User: A phenylalanine juts from a helix of my target, a MerR family transcriptional regulator from Aquificota, and meets the first helix of a 69-residue minibinder.

Target: MSNWPLREETFLEEKRYKRIGEVSRITGLAPSVLRFWEREFPQLKPLKKGGQRLYSPQDIELIMKIKHLVYEKGFTLEGARKELFLLPRKRAVSLEIIHGLESIKDELQKIRELLEGEP

Starting binder: SEEIEDEITEEFVFYLIFNGVPADVLREIFSKASPELRRRMKYFIEEQAKEAPNARRVLRVLEEAERRQ

The two are predicted to dock like this:
Amino acid sequence: MSNWPLREETFLEEKRYKRIGEVSRITGLAPSVLRFWEREFPQLKPLKKGGQRLYSPQDIELIMKIKHLVYEKGFTLEGARKELFLLPRKRAVSLEIIHGLESIKDELQKIRELLEGEP
Amino acid sequence: SEEIEDEITEEFVFYLIFNGVPADVLREIFSKASPELRRRMKYFIEEQAKEAPNARRVLRVLEEAERRQ
């Protein structure tokens, strides 16, 4: 499988793209955290090809900046966005999260209202 | 399925950890969560607490809620 598809793999290596497993090793962040941050930061735009996320050097650099602020400086993700002059998150707390957690659905809806309804 | 529930639970946990949810809101969430949901959340919170200070804060609030049960 390492030679298949060999041409595409060589191209991605020349462009310094990395798969999520290697990014996880480089950054020290679990793949699930990386996927979550991708949703939280519109500026993280890894290519999605063949069911794989492909991170550019610029993506990795941004991840490392966010990690430093969050893990070493204690920022929230919103604080990191402001510090790095990034675009705001696309949407507030997702309704998919609320629907998937039926046992506390009413409480989650109250929390969503608190987070979205307060200026 | 259980895998889908874990993915959703994990994402919710990340929201609680990374977005500075206040302790009084965390206490309300944890006190009203079923024991099953608390156990699932705790698993993911503990994994993150190995490295993330914000996760350690969330874990402490969860453990306090467990003692009140």

How do they fit together?

Advisor: That residue, target Phe36, lies against binder Glu11, Phe14 and Phe18. Binder Ile8 and Phe12 meet another target helix around Leu101, while binder Glu51, Ala52 and Pro53 gather at target Tyr71. All the structures and binding changes discussed here are computed predictions, not experimental observations.

User: The first candidate is L37Q. Binder Leu37, in helix 3, rests on target Ile104. What happens?

Advisor: Computed binding goes up, making this the best design so far. Gln37 hydrogen-bonds to target Ser103, and binder Phe12 picks up Ile104. Glutamine may suit this spot because its amide can pair with a hydroxyl beside the hydrophobic surface.

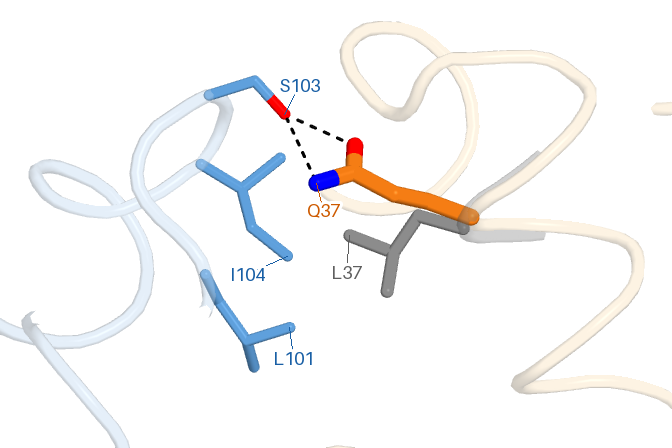
L37Q is shown with the old side chain gray, the new one orange, and target Leu101, Ser103 and Ile104 blue. These views use one predicted model apiece and draw its polar contacts as dashes; only those that persist from model to model count as bonds in the text.

User: Building on that, what about L62I in helix 4? Leu62 has no lasting contact with the target.

Advisor: Predicted binding is essentially unchanged, so leucine stays. Ile62 also makes no stable contact, which probably explains the indifference, although binder Asn54 gains a hydrogen bond to the backbone of target Phe75.

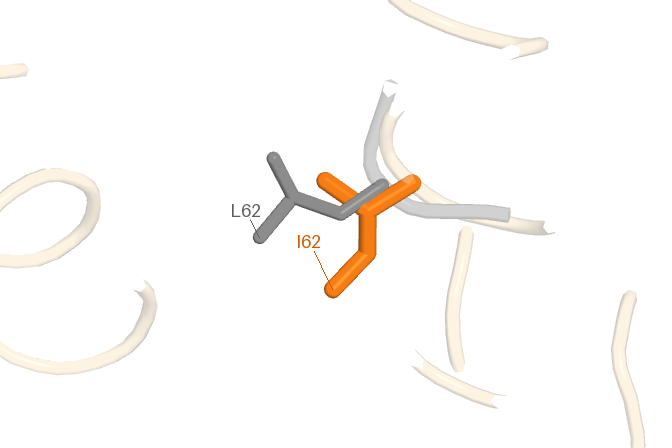
L62I is shown with no target residue near enough to draw.

User: Next come Y15L, V25L and V61I together. Tyr15 in helix 1 touches target Phe36, Val93, Ile97 and Leu115. Val25 in helix 2 grazes target Ile111 and Leu114, and Val61 in helix 4 has no regular partner.

Advisor: This is a better predicted binder, and all three replacements carry forward. Leu15 keeps only Phe36, Leu25 lies against target Glu107, Lys110 and Ile111, and Ile61 stays out of the interface. The longer reach at position 25 may help, but no replacement can be credited alone.

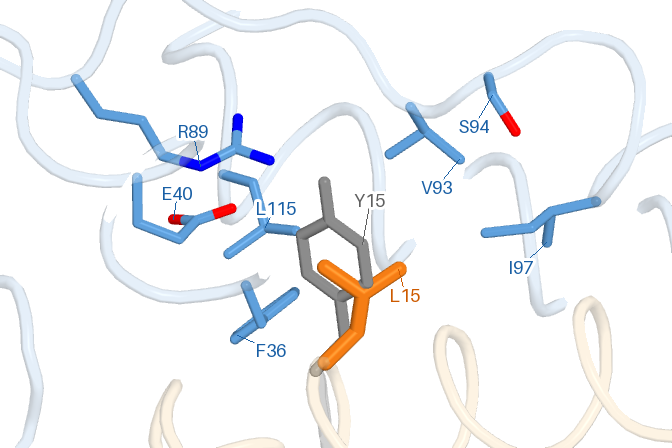
Y15L is shown near target Phe36, Val93, Ile97 and Leu115.

User: What about F18M with Q37H? Phe18 in helix 1 nestles among target Val33, Phe36, Val70, Tyr71 and Leu77, with a backbone hydrogen bond to Leu77. Gln37 bonds to target Ser103.

Advisor: The pair is expected to hurt badly and is dropped. The model cannot place the binder reliably, so new contacts are unknown. Flexible methionine may fill that hydrophobic pocket less well than a flat ring, though histidine could contribute.

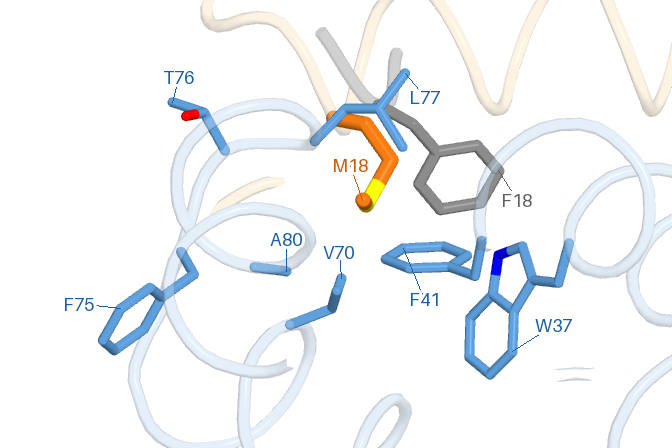
F18M is shown among target Trp37, Val70, Phe75 and Leu77.

User: And N19V with E28Y? Loop residue Asn19 touches target Leu115. Glu28 in helix 2 forms a salt bridge with target Lys110 but sits near the like-charged Glu107.

Advisor: By the model, this candidate is far less likely to bind, and it is discarded. No dependable arrangement emerges. Losing the salt bridge might outweigh any relief from repulsion, or branched valine might strain the loop.

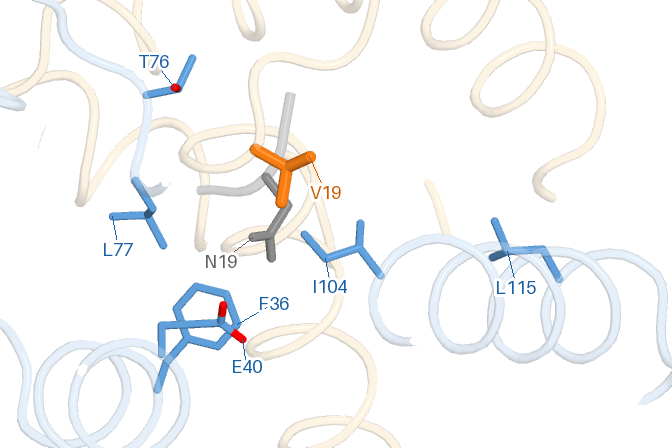
N19V is shown with target Phe36, Glu40, Leu77 and Leu115.

User: How about F12Y with F18A? Phe12 in helix 1 contacts target Leu101, Ile104, Leu108 and Ile111, while Phe18 fills its pocket beside target Phe36.

Advisor: Computed binding goes down sharply, so both phenylalanines stay. The complex is too uncertain to read. Alanine would plausibly leave a cavity, while tyrosine would push a hydroxyl into oily surroundings.

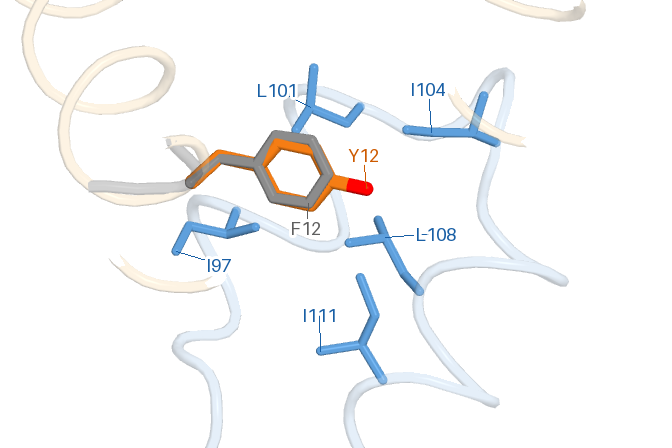
F12Y is overlaid on the earlier pose beside target Leu101, Ile104, Leu108 and Ile111.

User: Take E11A, N19V and E51N. Glu11 in helix 1 lies against target Phe36 and Ile97, Asn19 against target Leu115, and Glu51 in helix 3 against target Tyr71.

Advisor: That makes a much poorer predicted binder, which is set aside. Its placement is unresolved. Shorter side chains at 11 and 51 may sacrifice packing. N19V has now appeared in two heavy losses, but never alone.

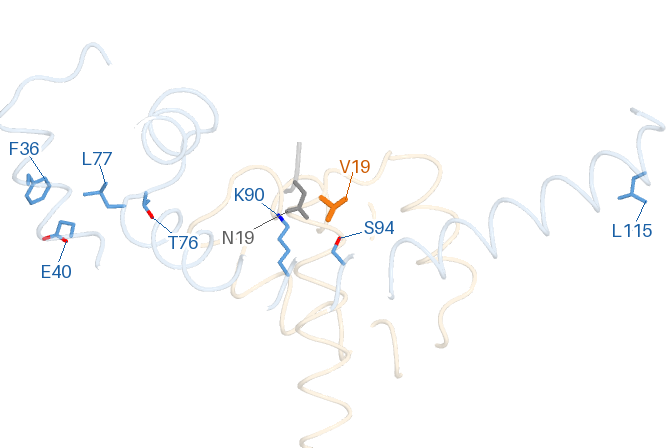
N19V is shown near target Phe36, Lys90, Ser94 and Leu115.

User: What of L15Y, L25F and E51K? Leu15 touches target Phe36, Leu25 meets target Glu107, Lys110 and Ile111, and Glu51 rests on target Tyr71.

Advisor: Together they are expected to hurt greatly, and none is kept. Tyr15 adds target Val93, Leu115 and a hydrogen bond to Glu40. Phe25 switches to target Leu114, and Lys51 bonds to the backbone of target Gly28. Meanwhile, binder Ile8 loses target Leu101 and binder Glu28 loses its salt bridge, so the new bonds may come at the expense of the wider fit.

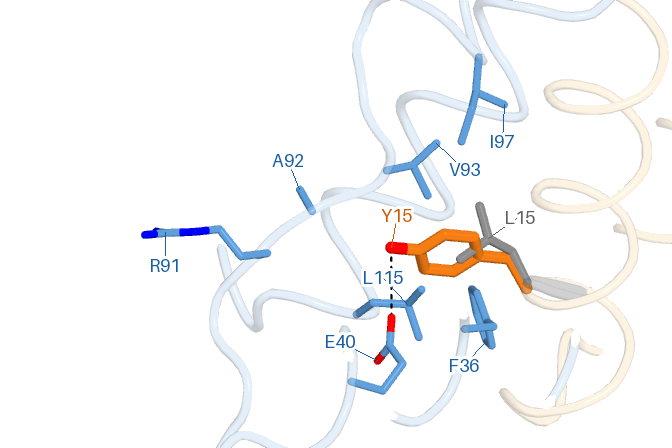
L15Y is shown beside target Phe36, Glu40, Val93 and Leu115.

User: And A52F alone? Ala52 sits in a loop against target Tyr71.

Advisor: Binding becomes far less likely, by the model, so alanine remains. No trustworthy complex is found. The space beside Tyr71 is probably too tight for a phenyl ring.

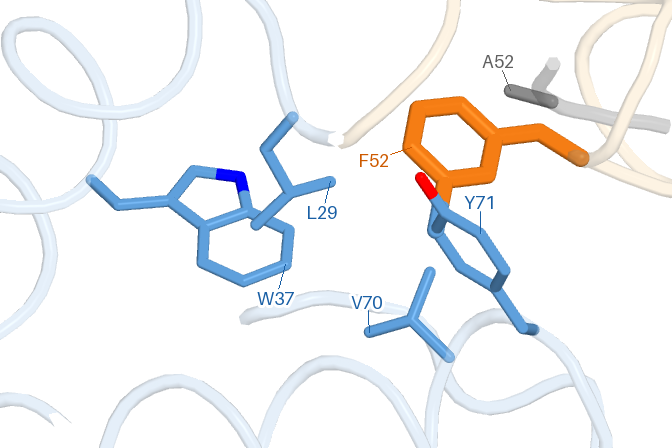
A52F is shown with target Leu29, Trp37, Val70 and Tyr71.

User: What about A52S at that same Tyr71 contact, plus E28F, which replaces the salt-bridge partner of target Lys110?

Advisor: Computed binding goes down steeply, and neither is adopted. The binder's position is again unclear. Serine is small, so bulk seems an unlikely cause at 52; its polarity or the lost charge at 28 could matter.

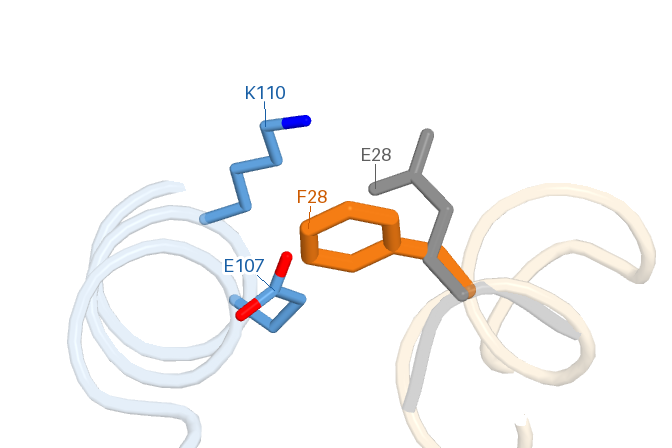
E28F is overlaid on the earlier pose near target Glu107 and Lys110.

User: Next are K32Q and S34I. Lys32 in helix 2 forms a salt bridge with target Glu107, and loop residue Ser34 has no consistent contact.

Advisor: The pair is expected to help and joins the best design so far. The binder shifts: Gln32 hydrogen-bonds to target Lys105, and Ile34 settles against target Leu108 and Arg112. Binder Phe12 gains target Ile97 and Gly100, while binder Ile8 leaves target Glu96 and Leu101. Isoleucine plausibly extends the hydrophobic interface, and glutamine suits a positive neighbor better than lysine would, but their effects cannot be separated.

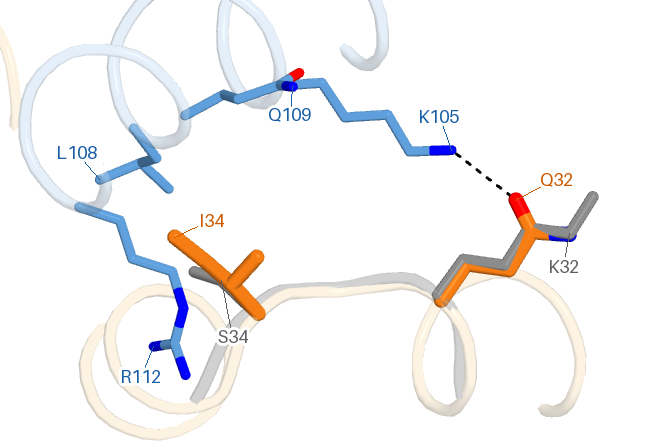
K32Q and S34I are shown near target Lys105, Leu108 and Arg112, with the old binder overlaid on the new pose.

User: From there, what does F14M do? Phe14 in helix 1 covers target Ser32, Val33 and Phe36.

Advisor: It gives a far poorer predicted binder, so phenylalanine stays. Met14 touches the same residues, although binder Gln37 loses target Leu108. The contacts alone hardly explain so large a drop; perhaps a rigid ring fits against Phe36 more snugly.

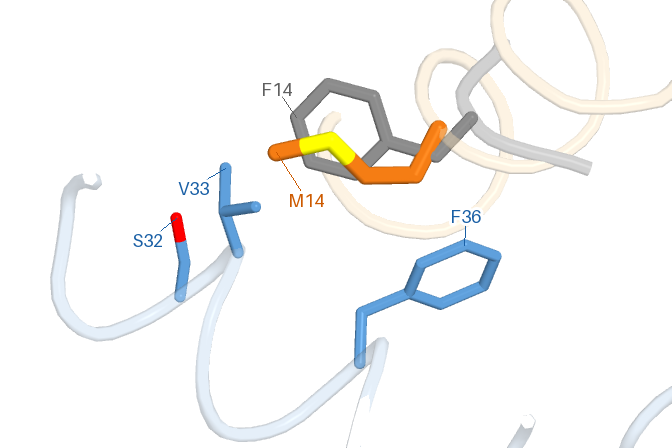
F14M is shown against target Ser32, Val33 and Phe36.

User: And E36L? Glu36 in helix 3 has no persistent partner on the target.

Advisor: Computed binding holds about level, and the replacement is not retained. Binder Leu36 finds no partner either. Gln37 loses target Leu108 here too, suggesting that this loss was not the main problem with F14M.

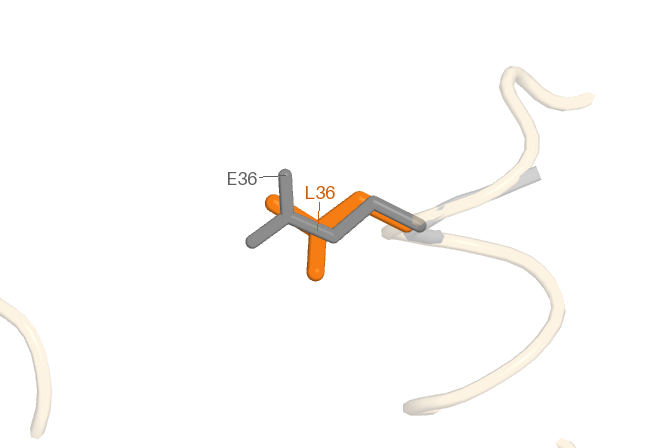
E36L is shown with the old binder overlaid on the new pose and no target residue in range.

User: How do E10R and P35W fare? Glu10 in helix 1 hydrogen-bonds to target Ser32, while Pro35 starts helix 3 without engaging the target.

Advisor: They are expected to hurt severely and are left out. The model settles on no clear fit. Arginine cannot accept a side-chain hydrogen bond as glutamate does, and replacing proline might disturb the start of the helix.

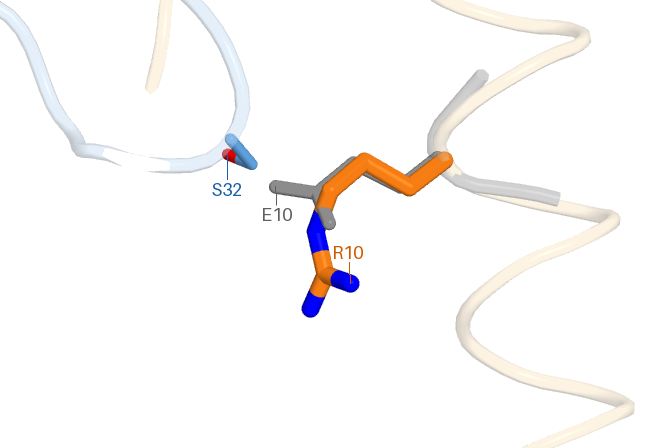
E10R is overlaid on the earlier pose beside target Ser32.

User: Consider E5K, F12Q and P35V. Glu5 in helix 1 touches the like-charged target Glu107, Phe12 covers target Ile97, Gly100, Leu101 and Ile104, and Pro35 has no stable contact.

Advisor: This candidate is much less likely to bind, by the model, and is rejected. Its contacts cannot be assigned. Putting polar glutamine on a hydrophobic patch may overwhelm any charge benefit from Lys5, though valine's role is unknown.

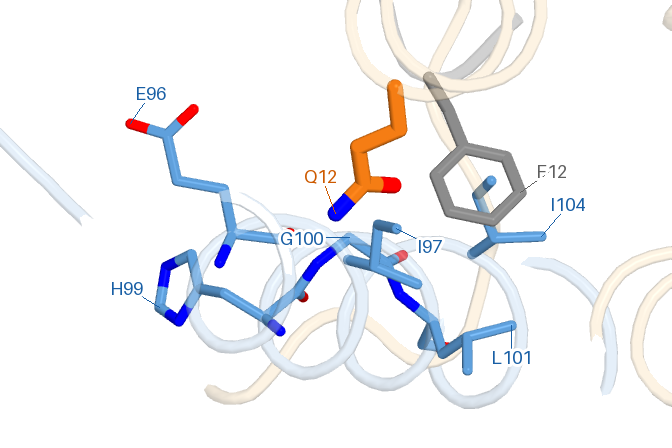
F12Q is overlaid on the earlier pose near target Ile97, Gly100, Leu101 and Ile104.

User: What about E10L, F18V and N19L? Glu10 bonds to target Ser32, Phe18 occupies its pocket, and Asn19 now touches target Val93.

Advisor: Computed binding goes far down, so none carries forward. The geometry is uncertain, but leucine cannot keep Glu10's hydrogen bond, and valine probably underfills the pocket.

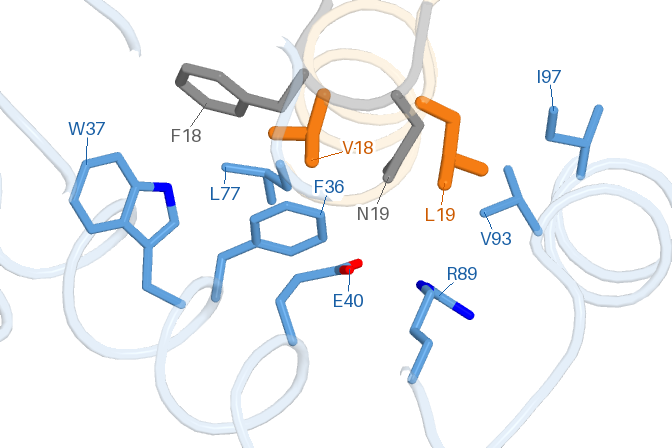
F18V and N19L are overlaid on the earlier pose with target Phe36, Trp37, Leu77 and Val93.

User: And F12M with L15I? Phe12 lies on the patch around target Leu101, and Leu15 touches target Phe36 and Glu96.

Advisor: The result is a much poorer predicted binder, also dropped. No convincing placement appears. Both replacements remain hydrophobic, which suggests that shape matters at one or both positions.

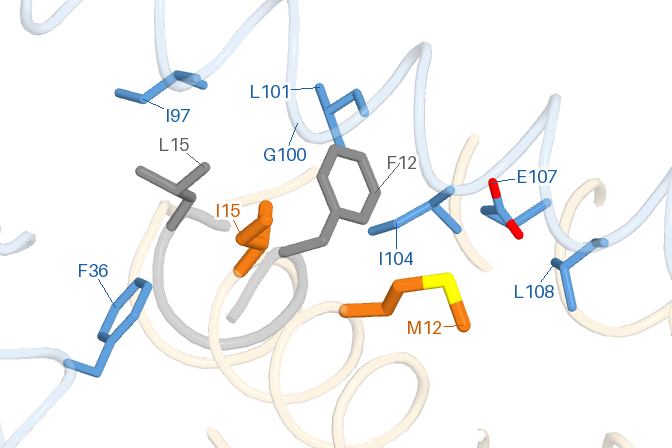
L15I and F12M are shown near target Phe36, Ile97, Leu101 and Ile104.

User: Which design comes out best overall?

Advisor: The one carrying Y15L, V25L, K32Q, S34I, L37Q and V61I. It is a far better predicted binder than the start, with a confidently modelled interface.

Final binder: SEEIEDEITEEFVFLLIFNGVPADLLREIFSQAIPEQRRRMKYFIEEQAKEAPNARRVLRILEEAERRQ

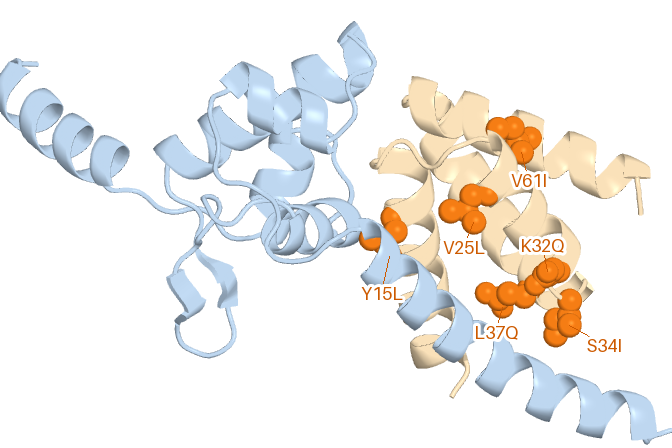
The final complex is shown with the target pale blue, the binder pale orange, and side chains that differ from the start as orange spheres.

User: So what does this target want from a binder?

Advisor: The predictions favor an aromatic face on helix 1: Phe12 on the patch around target Leu101, Phe14 against target Val33 and Phe36, and Phe18 in the pocket beside target Leu77, with leucine at binder position 15. Of these, only Phe14 is tested alone.

Around that core, they favor small Ala52 against target Tyr71, hydrophobic Ile34 against target Leu108, and polar partners, with Glu10 for target Ser32 and Gln32 for target Lys105. Binder Gln37 is expected to help, although it ends up against target Ile104 and Leu108 without its earlier hydrogen bond.

They argue against methionine at 14, a bulky ring at 52, and combinations that replace Phe12 or Phe18. Changes to binder Glu10, Asn19, Glu28, Pro35 or Glu51 also deserve caution, though that evidence comes only from grouped replacements.